The target is a TOBE domain-containing protein from Nostoc.

Target sequence: MNFISVTVSAVNDSGATVRLPGDATVMIPVKPKTLSVWDRATLGIRPKHLRLDRNNPSVNGEVLVVERLGKETYLYIKIAGGETIVVQTDGDNPARIHDYVPIYINGELCHLFDQKGEVIPKLMVIT

Starting nanobody, numbered sequentially along the chain: QVQLVESGGGLVQAGGSLRLACIASGRTLINYAVAWFRQAPGKEREFVAAIQVKFGLTYYGESVKGRFTISRDNAKNTVYLQMNRLKPEDTAVYFCAALRSRGMPGDIPALYDFWGQGTQVTVSS

The two are predicted to dock like this:
């Protein structure tokens, strides 16, 4: 799991929008009831749910380490603010150390943690 | 499963240096993220620095950037915090914490599974 320090920038019936280091935003479909604008929080996302995406980047970062395991490759990427995130890619991904790569963060695959480290429940559709 | 013991705390004059050690037993730290936190009396626990042990990737709190250095010695199963140019504001109990992860949980204490008991650092003016 990656953990990224964020701040709440908006709250509505669809969830919370959070601001990442470097000022990118991600909307996370969480129950908004316990959140306020300017709250500090943590965004969680698994390495396998991140992807490199030139068309819809959420953040950009520098590849610091490439861990090749045959079937899969882990990229360790420094983002704005100095935090490192881990992206799982195909084993033959051509990324190299010092590459600057665009990363897509799908808010539907994110988790949001409050300052106590407790997960904020995702929105559930009642049908 | 992993036990953490801090050492190297003490009393030091402002402008001085100390080196803290986080010594692990039970398991090797190679697959762990390790962080230092500190807590001054009456204040919330504050993030200091973290290291992803396997590859030595580091992250620092803004108040300590350029003064503190986190490092590891895998042969001794130990993570160090070198604290230089100490200020009275650095006075706190320093804790090491660990989580088995490729990622680092950043500045949220509750996301770390294993904790040392802490070591006191006092910086006098």
């Amino acid at each position: 799991m990656n953990f990224i320090s964020v701040t709440v920038s908006a709250v509505n019936d669809s969830g919370a929008t959070v601001r990442l280091p470097g000022d990118a935003t991600v909307m996370i479909p969480v129950k908004p009831k316990t959140l306020s604008v300017w709250d500090r929080a943590t965004l969680g996302i698994r390495p396998k749910h991140l992807r490199l995406d030139r068309n819809n980047p959420s953040v950009n970062g520098e590849v610091l380490v490439v861990e090749r395991l045959g079937k899969e490759t882990y990229l360790y990427i420094k983002i704005a603010g100095g935090e490192t995130i881990v992206v799982q890619t195909d084993g033959d991904n051509p990324a190299r150390i010092h590459d600057y790569v665009p990363i897509y963060i799908n808010g539907e695959l994110c988790h949001l943690f409050d300052q106590k480290g407790e997960v904020i429940p995702k929105l559930m559709v009642i049908t | 499963q992993v036990q953490l013991v801090e050492s190297g705390g003490g009393l030091v004059q402002a402008g001085g240096s100390l080196r803290l050690a986080c010594i692990a037993s039970g398991r090797t730290l190679i697959n762990y993220a390790v962080a230092w936190f500190r807590q001054a009396p009456g204040k919330e626990r504050e993030f200091v620095a973290a290291i992803q042990v396997k590859f030595g990737l580091t992250y620092y709190g803004e108040s300590v950037k350029g003064r503190f250095t986190i490092s590891r010695d895998n042969a001794k199963n130990t993570v160090y915090l070198q604290m230089n140019r100490l200020k009275p504001e650095d006075t706190a109990v320093y804790f090491c914490a660990a989580l088995r992860s490729r990622g680092m949980p950043g500045d949220i204490p509750a996301l770390y599974d294993f904790w040392g008991q802490g070591t006191q650092v006092t910086v006098s003016s």

All structures here are computed, and every effect on binding is inferred from those models rather than measured.

## Mutant 1: positions 102 and 104

With R102L and M104Q in CDR3, the nanobody is predicted to bind much more weakly than the starting design. Its R102 forms a salt bridge with target E67 and lies against target Y74, Y76 and V86, whereas M104 only grazes the target. The mutant has no reliable pose, but leucine cannot pair with a carboxylate, making the lost arginine the likelier cause.

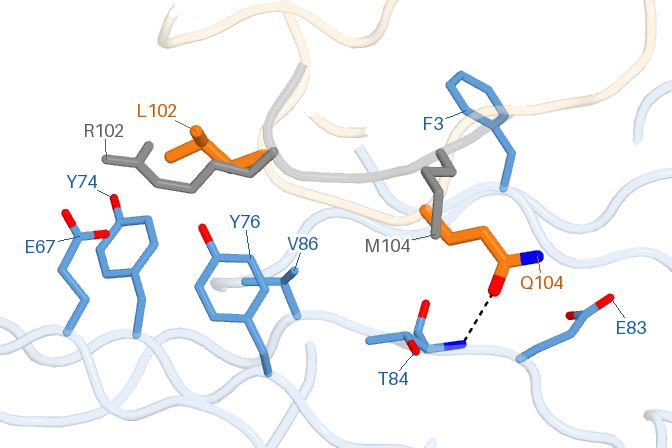
R102L and M104Q near target E67, Y74 and Y76, with old side chains gray, new ones orange and target residues blue. Here and below, any dashes link polar atoms that lie close in one sampled model; the discussion ignores those that don't recur across predictions.

## Mutant 2: CDR2 and position 102

Combining F55V, L57F and Y59R in CDR2 with R102F is expected to hurt greatly. The smaller V55 keeps target Y76 but loses V65 and E67, while F57 retains the leucine's partners. F102 touches only target Y74. R59 gains a salt bridge to target E83 and a hydrogen bond to the F3 backbone, apparently too little compensation.

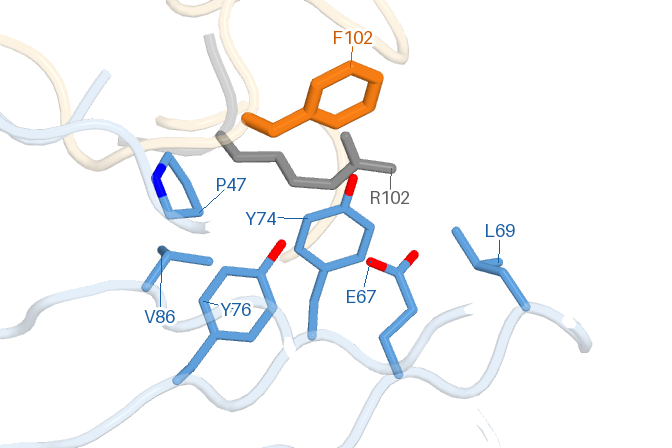
R102F beside target E67, Y74, Y76 and V86.

## Mutant 3: two phenylalanines

Much weaker binding is predicted for R102F with M104F. No dependable pose emerges. A phenyl ring might suit the target's tyrosines, but it cannot replace arginine's charge opposite target E67.

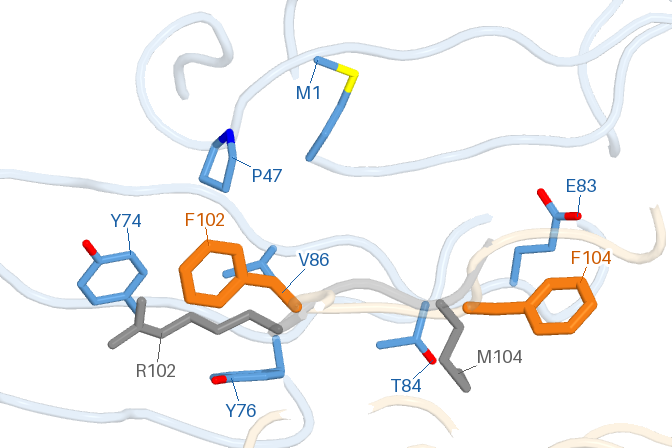
R102F and M104F near target Y74, Y76, T84 and V86.

## Mutant 4: serine and histidine

T58S and R102H together are expected to hurt considerably. Binder T58 had little contact to lose. H102 hydrogen-bonds to target E67 and Y76, yet the salt bridge disappears, as do the contacts of binder Y59 with target G82 and E83. A short, mostly neutral histidine seems a poor substitute for arginine.

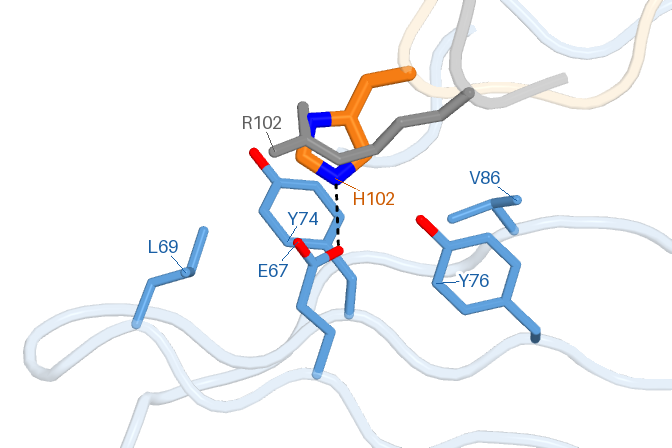
R102H beside target E67, Y74 and Y76.

## Mutant 5: bulkier side chains

The mutant carrying T58Y, L99F, S101I and I108Y is predicted to bind far more weakly. The first three positions lie at the fringe of the interface, and I108 rests on target T42. Crowding is possible, but without a trustworthy pose the contacts cannot explain the loss.

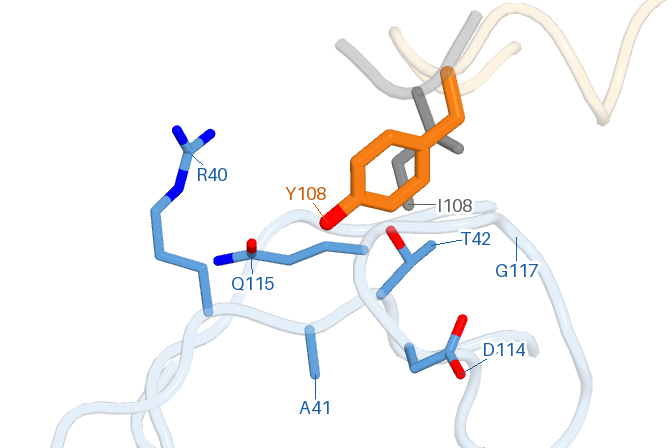
I108Y near target T42, Q115 and G117.

## Mutant 6: positions 55, 57 and 103

F55W, L57I and G103S yield a nanobody predicted to bind more tightly. W55 preserves the aromatic packing against target V65, E67 and Y76 and adds a hydrogen bond to Y76. I57 leaves target L64 and V65, keeping Y76 and reaching T84. Where glycine made only slight contact, S103 hydrogen-bonds to target N2 and the M1 backbone. Any of these may contribute, and all three pass into the running best.

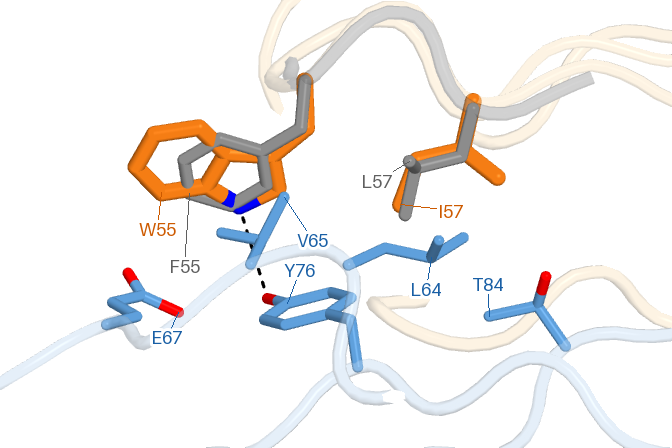
F55W and L57I against target V65, E67, Y76 and T84.

## Mutant 7: changes in two loops

Relative to the new running best, W55N, R102M, S103Q and P105V are expected to hurt severely. The mutant cannot be placed with confidence. It gives up both the ring on target V65 and Y76 and the charge facing E67, and it alters the residues touching target N2 and F3, so no single cause stands out.

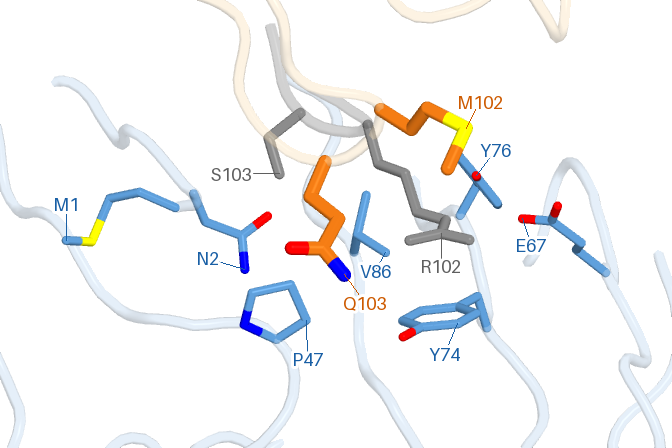
S103Q and R102M laid onto the earlier design's pose, near target M1, N2 and E67.

## Mutant 8: smaller polar residues

Binding is predicted to be much weaker with R102N and I108S. The pose is uncertain. Asparagine lacks arginine's reach and charge, and serine offers less surface than I108, which in the running best lies against target Q115 and G117.

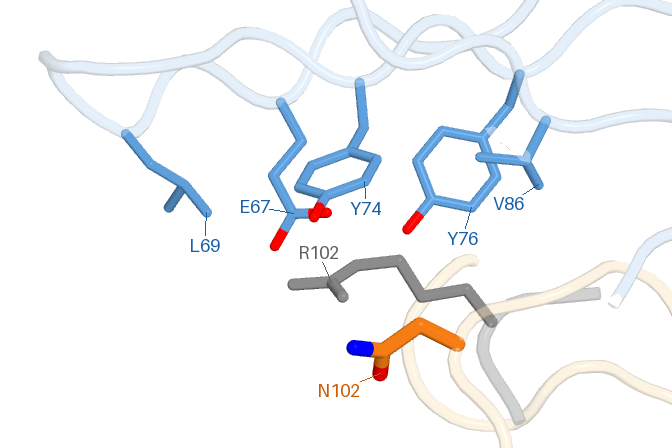
R102N laid onto the earlier design's pose, near target E67, Y74 and Y76.

## Mutant 9: two glycines and a ring

R102G, S103G and I108F are expected to hurt badly as a set. The glycines remove the side chains that engage target E67 and N2, and may loosen CDR3. With no credible pose, the effect of F108 cannot be read.

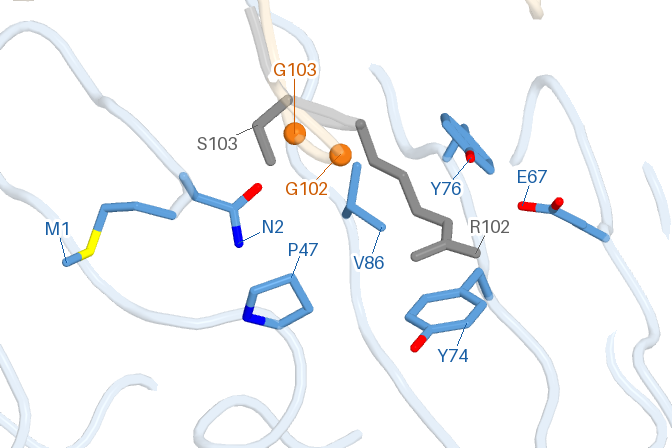
R102G and S103G laid onto the earlier design's pose, near target M1, N2 and E67.

## Mutant 10: positions 52, 55, 103 and 104

Tighter binding is predicted for Q52I, W55Y, S103G and M104S. I52 reaches target Y76, where glutamine had no stable contact. Y55 covers the same patch as tryptophan but hydrogen-bonds to target E67 instead of Y76.

In CDR3, the polar role moves along one residue. G103 relinquishes the serine's bonds, while S104 hydrogen-bonds to target N2 and the F3 backbone. Binder S101 and R102 gain bonds to the target M1 backbone, and Y59 to that of T84. This network plausibly outweighs the packing lost by R102 and P105. All four changes are carried forward.

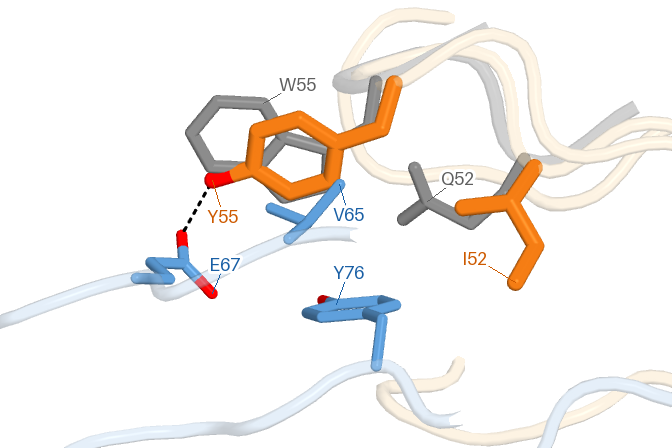
W55Y and Q52I beside target V65, E67 and Y76.

## Mutant 11: three aromatics

Introducing S101F, S104W and D107Y is predicted to weaken binding sharply. The replaced residues hydrogen-bond to target M1, N2, F3 and S5. No reliable pose is found, though large rings would probably disrupt such close polar contacts.

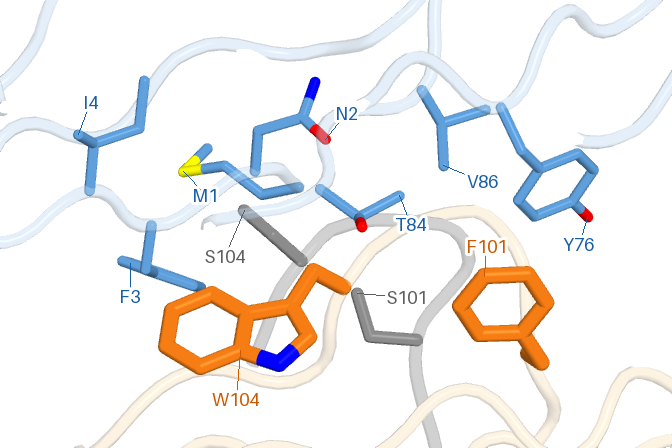
S104W and S101F near target M1, N2 and F3.

## Mutant 12: histidine and asparagine

The pair R102H and D107N is expected to hurt. N107 keeps the hydrogen bond to target S5. H102, however, loses the salt bridge to target E67, the packing on Y74 and the backbone bond to M1, and merely brushes M1 and P47. The contacts point to position 102.

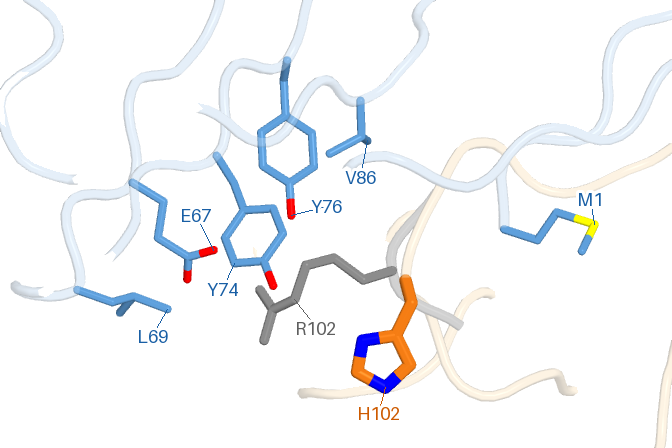
R102H near target M1, E67 and Y74.

## Mutant 13: positions 52, 104, 108 and 110

With I52S, S104T, I108F and A110S, the nanobody is predicted to bind more weakly. S52 no longer reaches target Y76, and binder R102 loses its backbone bond to target M1. T104 keeps most of the serine's bonds, F108 adds target Q115, and S110 stays peripheral. The lost packing at 52 is one plausible cause.

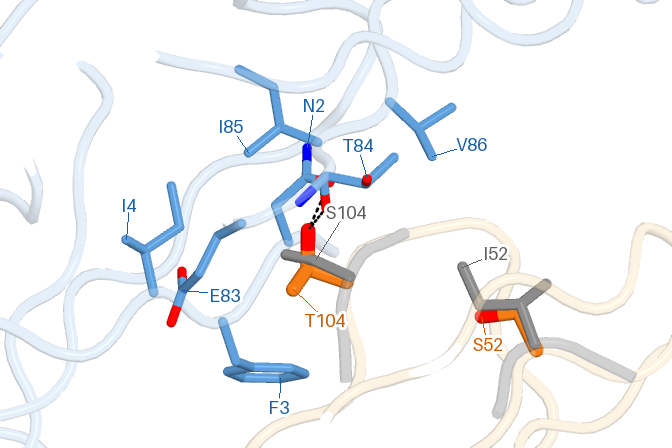
S104T and I52S, with target N2, F3 and T84.

## Mutant 14: positions 107 and 108

D107P and I108F are expected to help. P107 trades a hydrogen bond to target S5 for packing against F3. F108 keeps target T42 and G117 and adds F3 and F113, forming an aromatic cluster, although binder S101 and S104 each lose a hydrogen bond. F108 lacked these aromatic partners in mutant 13, so proline may help seat the ring. Both changes join the running best.

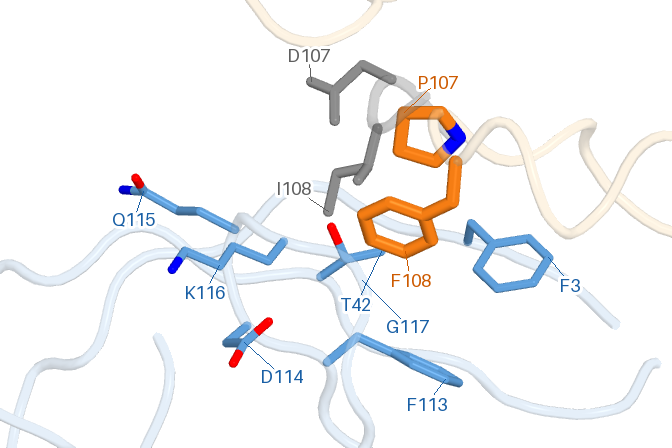
I108F and D107P beside target F3, T42, F113 and G117.

## Mutant 15: branched side chains

Y55I, S104T and L111I lead to much weaker predicted binding. I55 still touches target V65 and Y76 but loses both packing and hydrogen bonding to E67. T104 keeps a bond to the target F3 backbone, and I111 stays against F3. As with valine earlier, a branched aliphatic residue at 55 seems unable to span the patch.

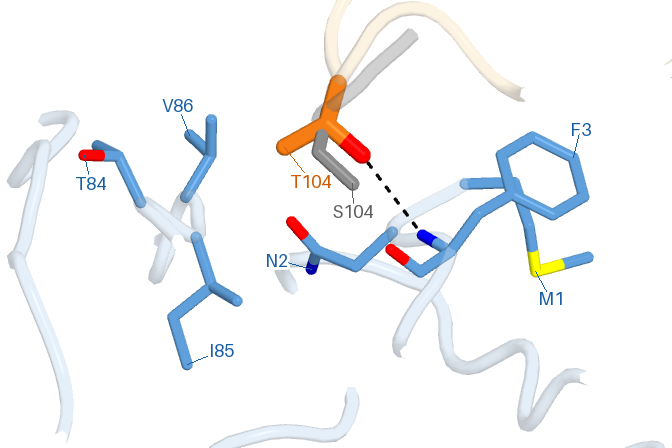
S104T beside target M1, N2 and F3.

## Mutant 16: polar groups in CDR3

A large loss of affinity is predicted for G103H, S104D, F108Y and L111R. H103 gains target P47 and Y74, but D104 loses the bond to N2 and Y108 loses T42. R111 brings a charge beside the nonpolar ring of target F3. Binder Y59 also loses packing on target E83 and T84, so the cost may be spread widely.

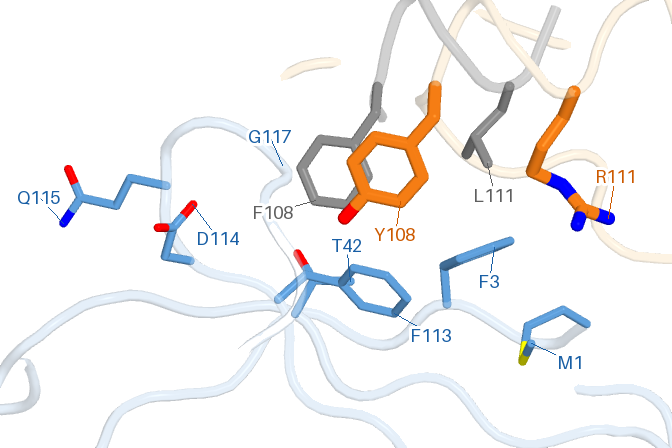
F108Y and L111R near target F3, T42 and F113.

## Mutant 17: positions 59, 103, 104 and 108

Together, Y59S, G103W, S104Q and F108L are expected to hurt substantially. S59 abandons target E83 and T84, Q104 moves from N2 and F3 to T84, and L108 loses F3. W103 finds target P47, Y74 and V86, but this packing apparently cannot offset the weakened hold on the target's N-terminus and T84 region.

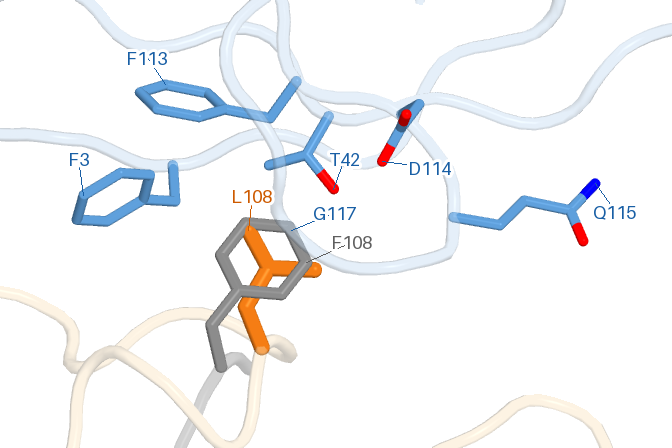
F108L near target F3, T42, F113 and G117.

## Mutant 18: positions 52, 103, 104 and 106

The nanobody with I52H, G103S, S104L and G106D is predicted to bind far more weakly. Its pose is unresolved, so any explanation is tentative. Histidine makes the contact with target Y76 more polar, leucine removes the hydroxyl near N2 and F3, and replacing both glycines may restrict the loop.

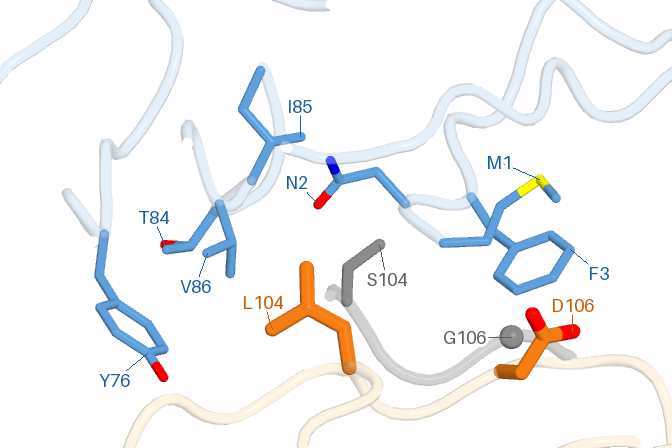
S104L and G106D laid onto the earlier design's pose, near target N2, F3 and T84.

## What the target wants

The best design overall is mutant 14, which has a confidently modelled interface and is predicted to bind much more tightly than the start. It carries Q52I, F55Y, L57I, M104S, D107P and I108F.

Final sequence: QVQLVESGGGLVQAGGSLRLACIASGRTLINYAVAWFRQAPGKEREFVAAIIVKYGITYYGESVKGRFTISRDNAKNTVYLQMNRLKPEDTAVYFCAALRSRGSPGPFPALYDFWGQGTQVTVSS

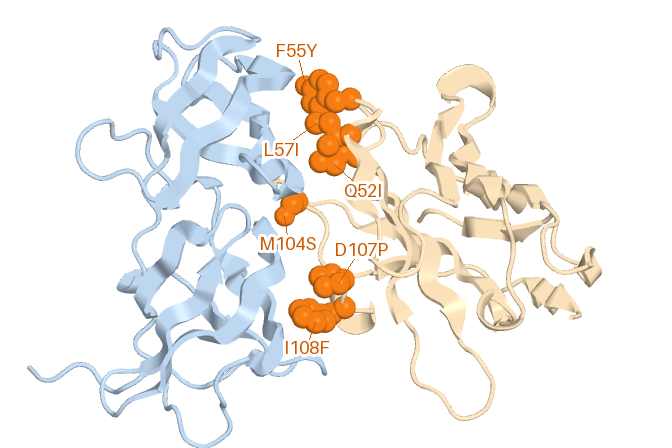
The final complex, with the target pale blue, the binder pale orange and side chains that differ from the start as orange spheres.

The predictions favor positive charge at target E67, supplied by binder K54 and R102. Every mutant replacing R102 fares worse, though each carries other changes too. Around target V65 and Y76, they favor an aromatic residue at binder position 55, preferably a hydrogen-bond donor, flanked by isoleucines at 52 and 57. Binder Y59 extends this surface to target E83 and T84.

At the target's N-terminus, the models favor a compact glycine and serine at binder positions 103 and 104, which let CDR3 hydrogen-bond to the exposed backbone. Target F3 and F113 suit nonpolar partners, provided by binder P107, F108 and L111. The predictions argue against removing R102, losing the ring at 55 or 59, putting large side chains in place of G103 or S104, or bringing charge into the cluster around target F3.